Designing a nanobody against ribosomal RNA small subunit methyltransferase E

The starting design is a nanobody that rests its CDR2 and CDR3 loops on ribosomal RNA small subunit methyltransferase E from Liberibacter. All structures and changes in binding described here come from computation, and none is an experimental result.

Target sequence, possibly a single domain: MKIHSHLKRLFVDFPLCIKTQGKASGDQYHYLAHVLRMKEGDNILLFNGKDGEWLSKISYVGKSIRFKVEYQSRSQTKQSDVQYIFSPIKTNRLDYMIQKSVEMGMGAIRPVITRYTQNTHYNMDRVRTYTISAAEQCDILTLPFIYPPTTLEFLLKNWDHNCQIVFADETCGSENSLEKLHAIAHIPNVAILIGPEGGYHSEEKETLHSLPFVTPLSLGPRILRSDTAAVAAMALVQAICGDWY

Starting nanobody: QVQLVESGGGLVQAGDSLRLSCAASGRTFEDQFMGWFRQALGKEREFVAVIFADGFYTYYTDSVKGRFTISRDNAKNTVYLQMNSLKPEDTAVYYCARPVNPASAPLDGDSGYDYWGQGTQVTVSS

Predicted complex (target, then binder):
């Protein structure tokens, strides 16, 4: 229920229960006091990814902000079973994709290096910052797990075969895409694999097609750029296999 | 059977360096990522650094970036943590750890790590 839809939401790193008093970090102080211009006694919603969402009040105490946690407005949500596996893209598009994956309810973020991926340095602190920001803005209570980068080959070698991988493949015919998703909808864990801008090496594609836990999927008759393809695949998977169903 | 044995801890002064070692059993070590964690007295265990197979990727918690370097020697089945410019805040028991399934261990958390060493004490005095 959206009783408090006008209130700001802030992620905190301390436990939340009735009458907890927590302290804002220096960055949070700046945000609350100077960006949002919140006042003594103002209401705010706090969450920490573990204890649900809590209505709280702001107090200015000396040169700091403290929170008085009052009551739980929403129970903690379960970790989503849908995972996002992606190849590196340029930094500004990466920021966008991290935010959209959280907004679309991904439970895990898994960067992979393919043969056509240029060597890309991932700033994992930046990834975490964007997941928190998106969760604050989009009513998200459970942050995705963030996994370290690995090669596609290493990921597939160590993959849990009870989790299906839906892999966007432009060479696949568009027929039966919904039927393919319905066929795996009973499987509790699904991951979405979006490749690099240059596509996959032929050996990588052969490997993906040979694996029984991989389902190739067409995203229509046009070539989609990787960021568009990711959102489209997330929507189809959420609609048929996920929490939109 | 997997065993992890840390060594190289000790008492040092602020600004000094130490090198920790973690010896691991088995050749499957080459395909595993390994992490270093630490636990100060009265605090929760925290992530320090992780290294992937072949040393391709490393990642560090913010408080140690630029001071600590994780490395590995696959021929010796050993992971190292070179700790430079040590501070009193680095005082902790340091653990090495590895997962059974490397794909199940998220970054910067201790979930998904199944094998832990006994730890080695590092004490940094001012």
């Amino acid at each position: 229920m959206k009783i408090h839809s006008h209130l700001k939401r802030l992620f905190v790193d301390f436990p939340l229960c009735i009458k907890t008093q927590g302290k804002a970090s220096g960055d949070q102080y700046h945000y609350l006091a100077h960006v949002l211009r919140m006042k003594e006694g103002d209401n705010i919603l706090l969450f920490n990814g573990k204890d649900g969402e809590w209505l709280s009040k702001i107090s200015y105490v000396g040169k700091s902000i403290r929170f008085k946690v009052e009551y739980q407005s929403r129970s903690q949500t379960k970790q989503s079973d849908v995972q996002y596996i992606f190849s590196p893209i340029k930094t500004n598009r990466l920021d966008y994709m991290i935010q959209k994956s959280v907004e679309m309810g991904m439970g895990a973020i898994r960067p992979v290096i393919t043969r056509y991926t240029q060597n890309t340095h991932y700033n994992m602190d930046r990834v975490r910052t964007y997941t928190i920001s998106a969760a604050e803005q989009c009513d998200i209570l459970t942050l995705p797990f963030i996994y370290p980068p690995t090669t596609l080959e290493f990921l597939l070698k160590n993959w849990d075969h009870n989790c299906q991988i839906v892999f966007a493949d432009e060479t696949c015919g568009s027929e039966n895409s919904l039927e393919k998703l319905h066929a795996i909808a009973h499987i509790p864990n699904v991951a979405i694999l979006i490749g690099p801008e240059g596509g996959y090496h032929s050996e990588e594609k052969e490997t993906l097609h040979s694996l029984p836990f991989v389902t190739p999927l067409s995203l229509g008759p046009r070539i989609l750029r990787s960021d568009t393809a990711a959102v489209a695949a997330m929507a189809l998977v959420q609609a048929i296999c996920g929490d939109w169903y | 059977q997997v065993q992890l044995v840390e060594s190289g801890g000790g008492l040092v002064q602020a600004g000094d360096s130490l090198r920790l070692s973690c010896a691991a059993s088995g050749r499957t070590f080459e395909d595993q990522f390994m992490g270093w964690f630490r636990q100060a007295l009265g605090k929760e265990r925290e992530f320090v650094a992780v290294i992937f197979a072949d040393g391709f990727y490393t990642y560090y918690t913010d408080s140690v970036k630029g001071r600590f370097t994780i490395s590995r020697d696959n021929a010796k089945n050993t992971v190292y943590l070179q700790m430079n410019s040590l501070k009193p805040e680095d005082t902790a028991v340091y653990y090495c750890a590895r997962p059974v399934n490397p794909a199940s261990a998220p970054l910067d958390g201790d979930s998904g790590y199944d094998y832990w060493g006994q730890g080695t004490q590092v004490t940094v005095s001012s």

Numbering runs sequentially along each chain, without an antibody scheme. The nanobody's F52, Y57, P106 and L107 lie along the target loop from F145 to T150, while F56 touches target I113. On one side, nanobody Y59 and K65 meet target D125. On the other, nanobody D31 and N101 to A103 meet the target surface around F154, K157 and N158. Each variant is made from the incumbent, the best design so far, and compared with it. Substitutions are always in the nanobody.

Problem. What does Y to K at position 57, in CDR2, do to binding?

Solution. Predicted binding is much weaker. Y57 rests against target P148 and P149, and the lysine variant cannot be placed reliably. Proline rings pair well with aromatic faces, for which a flexible, charged chain is probably a poor replacement.

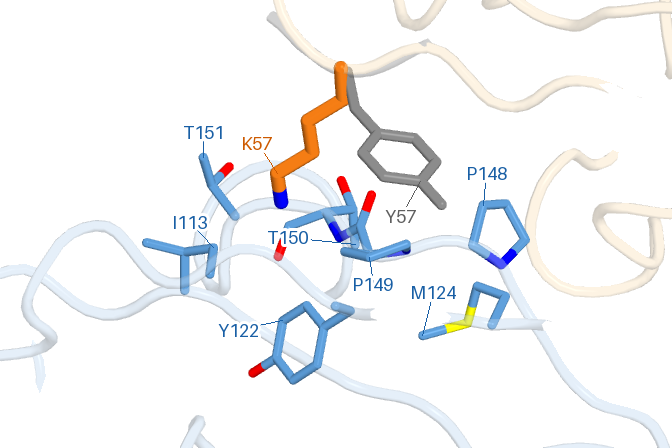
Y to K at position 57, overlaid on the earlier pose near target P148 and P149, with the old side chain gray, the new one orange and target residues blue. Dashes in these pictures mark polar contacts in a single prediction; only those that persist from model to model count as bonds in the text.

Problem. How does Y compare with D at position 31, in CDR1?

Solution. The substitution is expected to reduce affinity sharply. D31 forms a salt bridge with target K157, which neutral tyrosine cannot do. The variant's pose is uncertain, so lost charge and added bulk both remain possible causes.

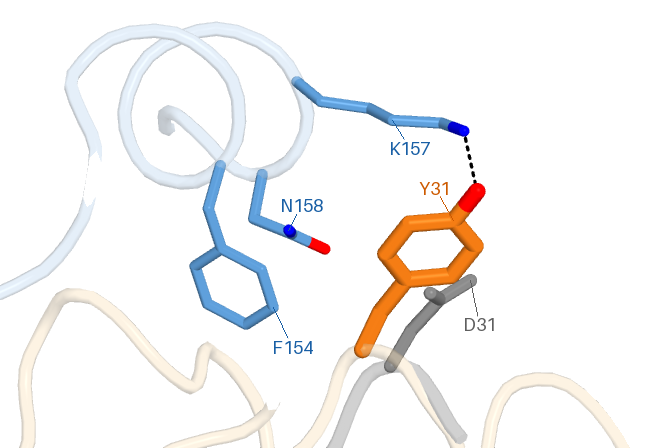
D to Y at position 31, with target F154, K157 and N158.

Problem. What follows from combining Y to R at position 57 with N to W at position 101 and L to V at position 107, both in CDR3?

Solution. Predicted binding is far weaker, with no dependable pose. In the incumbent, Y57 covers the target's prolines and N101 hydrogen bonds to the backbone of target N158. L107 touches target M124 and P148 and makes a backbone hydrogen bond with I146. Arginine may share lysine's difficulty at 57, but no single substitution can be blamed.

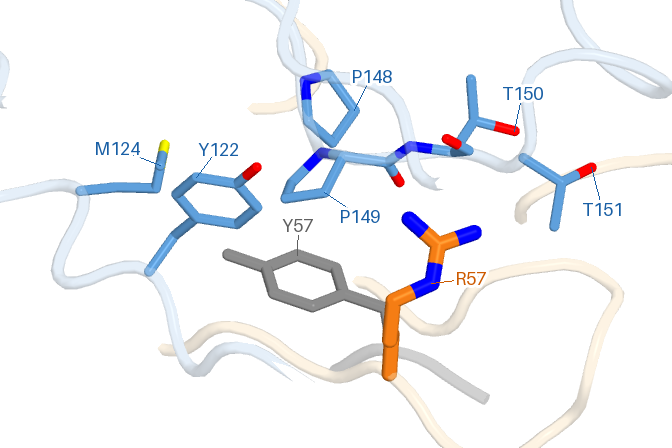
Y to R at position 57, overlaid on the earlier pose near target M124, P148 and P149.

Problem. What is the effect of P to F at position 106, in CDR3?

Solution. A large drop in affinity is expected. P106 nestles against target F145 and Y147, whereas the variant finds no clear placement. Phenylalanine may be too large, or the loop may need proline's constrained backbone.

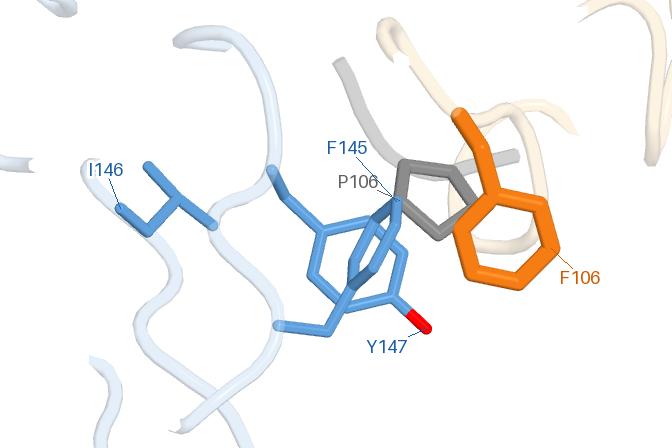
P to F at position 106, with target F145, I146 and Y147.

Problem. And P to I at position 106?

Solution. Again predicted binding is much weaker and the pose unresolved. Since neither an aromatic nor an aliphatic replacement serves, greasiness alone seems insufficient. Proline probably supplies both the loop's shape and a compact fit against the target's F145 and Y147.

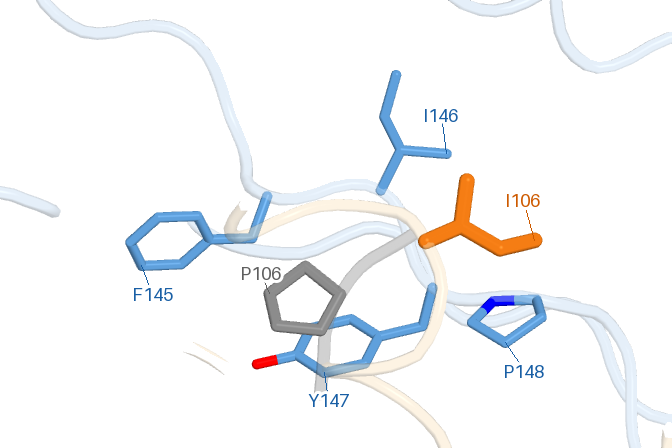
P to I at position 106, overlaid on the earlier pose near target F145 and Y147.

Problem. Next door in CDR3, what comes of A to V at position 105?

Solution. This is expected to enhance affinity, and the variant becomes the incumbent. Both residues only graze target Y147 and P148. Elsewhere, nanobody D31 gains contact with target F154, while F52 loses target T150 and P102 loses target N158. These shifts do not clearly explain the gain.

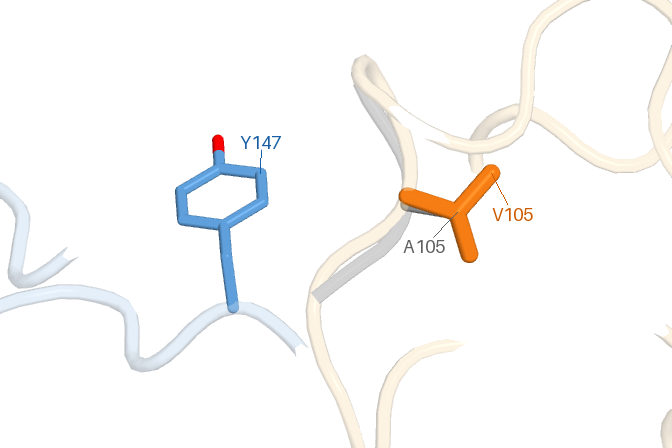
A to V at position 105, with target Y147.

Problem. How does the design respond to S to Y at position 111, in CDR3?

Solution. Predicted binding is weaker. S111 has no lasting contact with the target, and the variant's pose is uncertain, so contacts offer no explanation. The larger ring might disturb the loop itself.

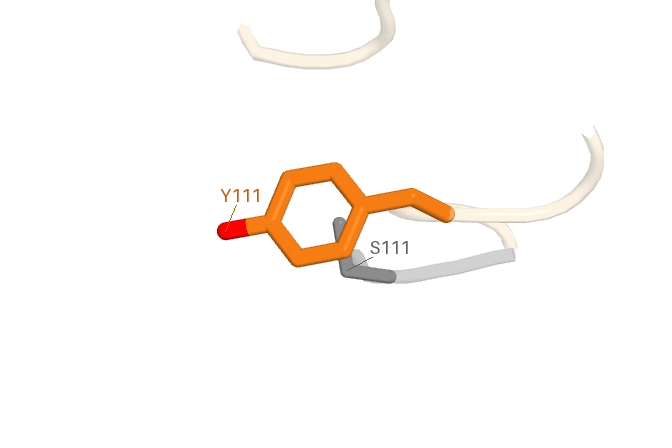
S to Y at position 111, with no target residue close enough to draw.

Problem. What happens with G to V at position 55, in CDR2?

Solution. Predicted binding is stronger, and V55 is carried forward. Glycine makes no steady contact, but valine reaches target I113, P149, T150 and T151. Nanobody F52 shifts from target P148 and P149 to T150 and F154, D54 gains a hydrogen bond to the backbone of target T151, and Y57 loses one to the backbone of target T120. The small branched side chain plausibly fills a vacant nonpolar patch and reseats CDR2.

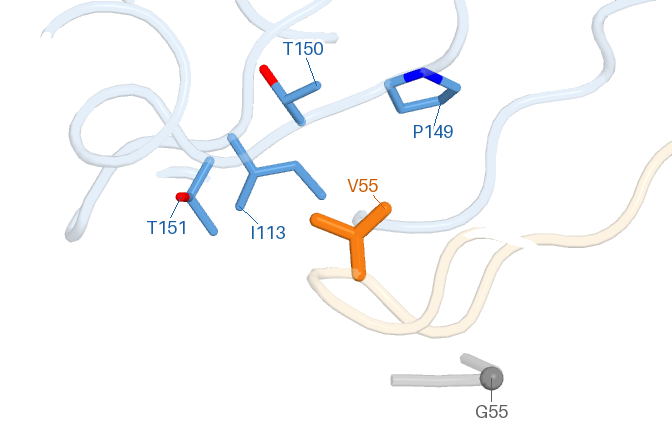
G to V at position 55, with the old binder overlaid on the new pose near target I113, P149, T150 and T151.

Problem. Does F to I at position 29, in CDR1, matter?

Solution. It is expected to reduce affinity greatly. F29 has no steady contact with the target, yet the variant cannot be placed with confidence. A phenylalanine here often packs into a nanobody's own core, so it may be supporting CDR1.

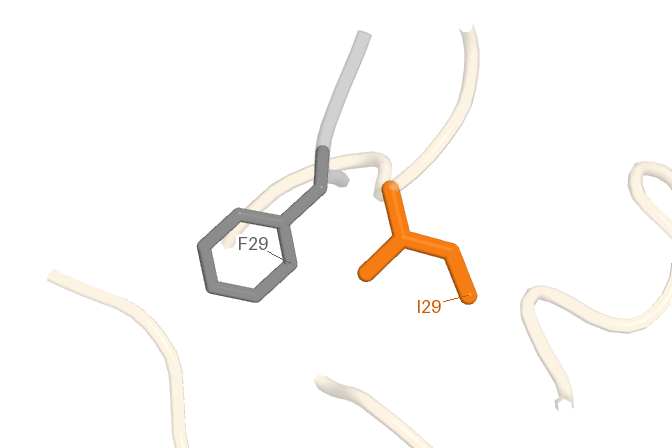
F to I at position 29, overlaid on the earlier pose, with no target residue close enough to draw.

Problem. What results from A to L at position 103, in CDR3?

Solution. Affinity is expected to rise, and L103 joins the incumbent. The backbone hydrogen bond to target R110 remains, and leucine adds packing against target F154, L155, N158 and W159. These residues appear to line a largely hydrophobic pocket that alanine is too short to fill.

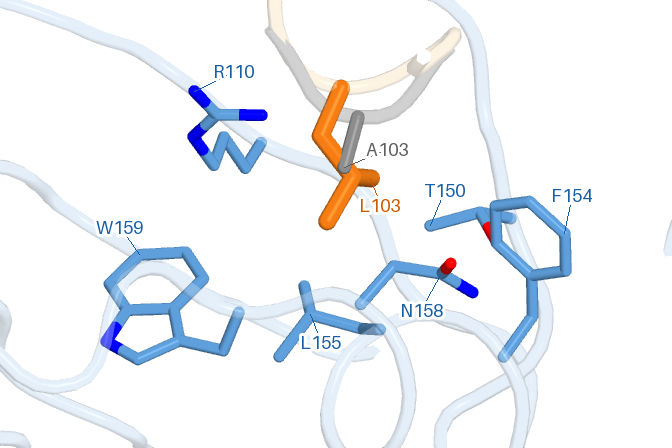
A to L at position 103, with target R110, F154, L155, N158 and W159.

Problem. In the incumbent, CDR3's D108 forms a salt bridge with target R128. What does D to G at position 108 do?

Solution. Predicted binding is stronger, so G108 is kept. The salt bridge disappears and glycine makes no steady contact, but neighboring L107 gains packing against target Y147. Exposed salt bridges often contribute little, because water competes for both charges, and glycine's flexibility may let the loop settle closer.

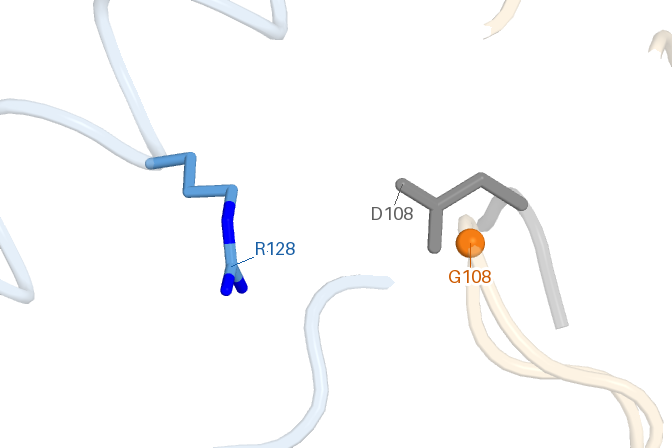
D to G at position 108, with target R128.

Problem. Consider Y to L at position 59, P to A at position 102 and L to P at position 107 together. How does this variant fare?

Solution. Its predicted binding is far weaker. In CDR2, Y59 packs against target M124 and hydrogen bonds to D125, and leucine does neither. In CDR3, A102 keeps the contact with target F154. P107 still touches target M124, I146 and P148, but loses Y147 and the backbone hydrogen bond to I146; proline has no amide hydrogen to donate. Nanobody D31 also leaves target F154, and D54 loses a hydrogen bond to target T150. The losses at 59 and 107 are plausible causes, though neither is isolated.

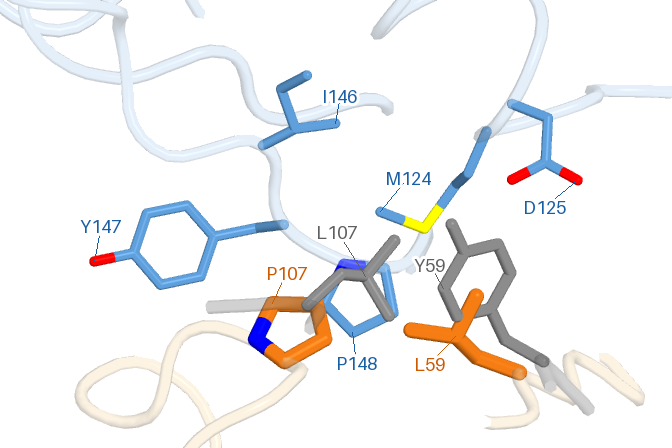
L to P at position 107 and Y to L at position 59, with target M124, D125, I146, Y147 and P148.

Problem. What about F to T at position 52, in CDR2?

Solution. Predicted binding is essentially unchanged, and the incumbent stays. Threonine touches target P148 in place of T150 and F154. Nanobody D54 loses its hydrogen bond to target T150, and V55 loses target P149. The contacts do not explain why this costs so little, but an aromatic ring seems optional here.

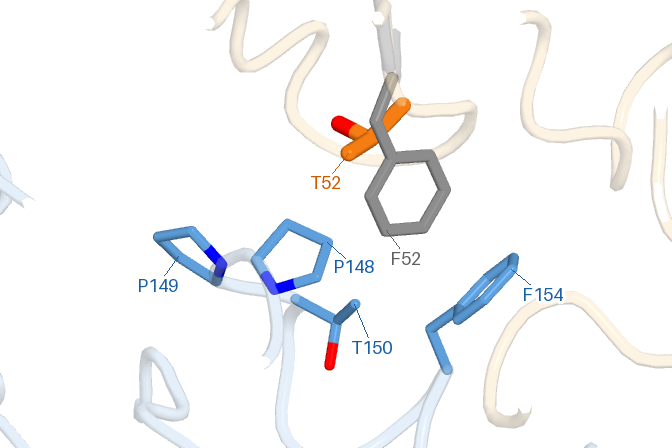
F to T at position 52, with target P148, P149, T150 and F154.

Problem. What does L to A at position 103 do in the present incumbent?

Solution. The reversal is expected to reduce affinity. Alanine retains the backbone hydrogen bond to target R110 but gives up the packing against F154, L155, N158 and W159. This supports the inference that leucine helps by filling the pocket.

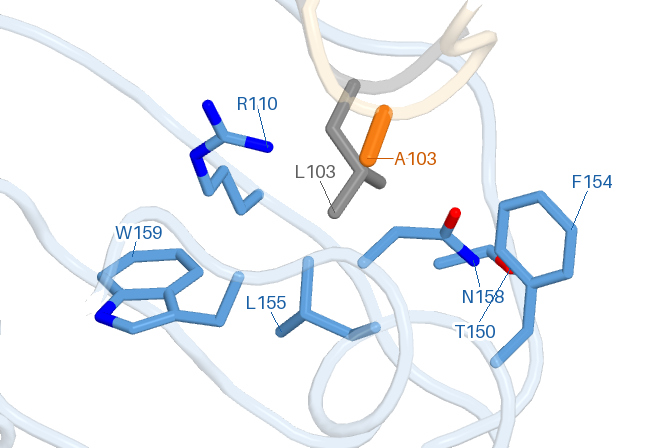
L to A at position 103, with target R110, F154, L155, N158 and W159.

Problem. Within CDR2, what comes of combining F to W at position 52, F to D at position 56 and Y to F at position 57?

Solution. Predicted binding is stronger, and all three enter the incumbent. W52 keeps target T150 and F154 and also reaches P148. Position 56 by now has no steady contact, as either F or D. F57 touches target M124, P148 and P149 just as tyrosine does, suggesting that the ring matters more than the hydroxyl. Tryptophan's broader face is a plausible contributor, but the credit belongs to the set.

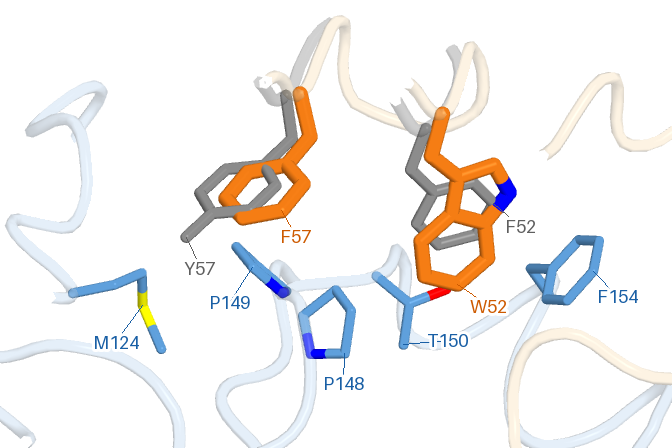
F to W at position 52 and Y to F at position 57, with target M124, P148, P149, T150 and F154.

Problem. How does L to Y at position 103 affect binding?

Solution. A steep fall in affinity is expected. Tyrosine keeps the backbone hydrogen bond to target R110 and the contacts with F154, L155 and N158, but trades W159 for T150. Nanobody D31 and W52 lose target F154, and F33 loses target P148. The long, rigid ring probably fits the pocket poorly and displaces the neighboring loops.

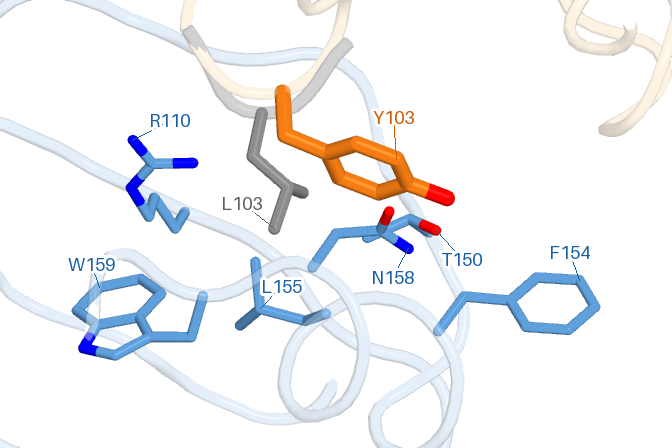
L to Y at position 103, with target R110, T150, F154, L155, N158 and W159.

The best design overall carries W52, V55, D56, F57, L103, V105 and G108. Its modelled pose is confident, and its predicted binding is far stronger than that of the start.

Final nanobody: QVQLVESGGGLVQAGDSLRLSCAASGRTFEDQFMGWFRQALGKEREFVAVIWADVDFTYYTDSVKGRFTISRDNAKNTVYLQMNSLKPEDTAVYYCARPVNPLSVPLGGDSGYDYWGQGTQVTVSS

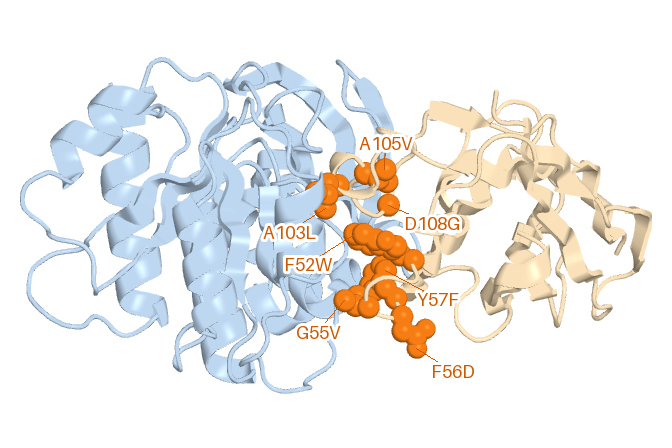
The whole final complex, with the target pale blue, the binder pale orange and side chains that differ from the start as orange spheres.

The predictions favor a binder that covers the target loop from F145 to T151 with well-fitted nonpolar side chains: an aromatic ring at nanobody position 57, valine at 55, proline at 106, and leucine at 107 with its backbone hydrogen bond to target I146. Position 52 is more tolerant, with tryptophan in the best design. The target pocket at F154, L155, N158 and W159 favors leucine at 103 over both smaller alanine and larger tyrosine. Valine at 105 and glycine at 108 are also preferred, perhaps through loop shape.

Around this core, the best design keeps polar links from nanobody Y59 and K65 to target D125, from D54 to target T150 and T151, and from N101 to the backbone of target N158. The predictions argue against positive charge at 57, replacing P106, and tyrosine at 31 or 111. They also favor keeping F29, even though it makes no steady contact with the target.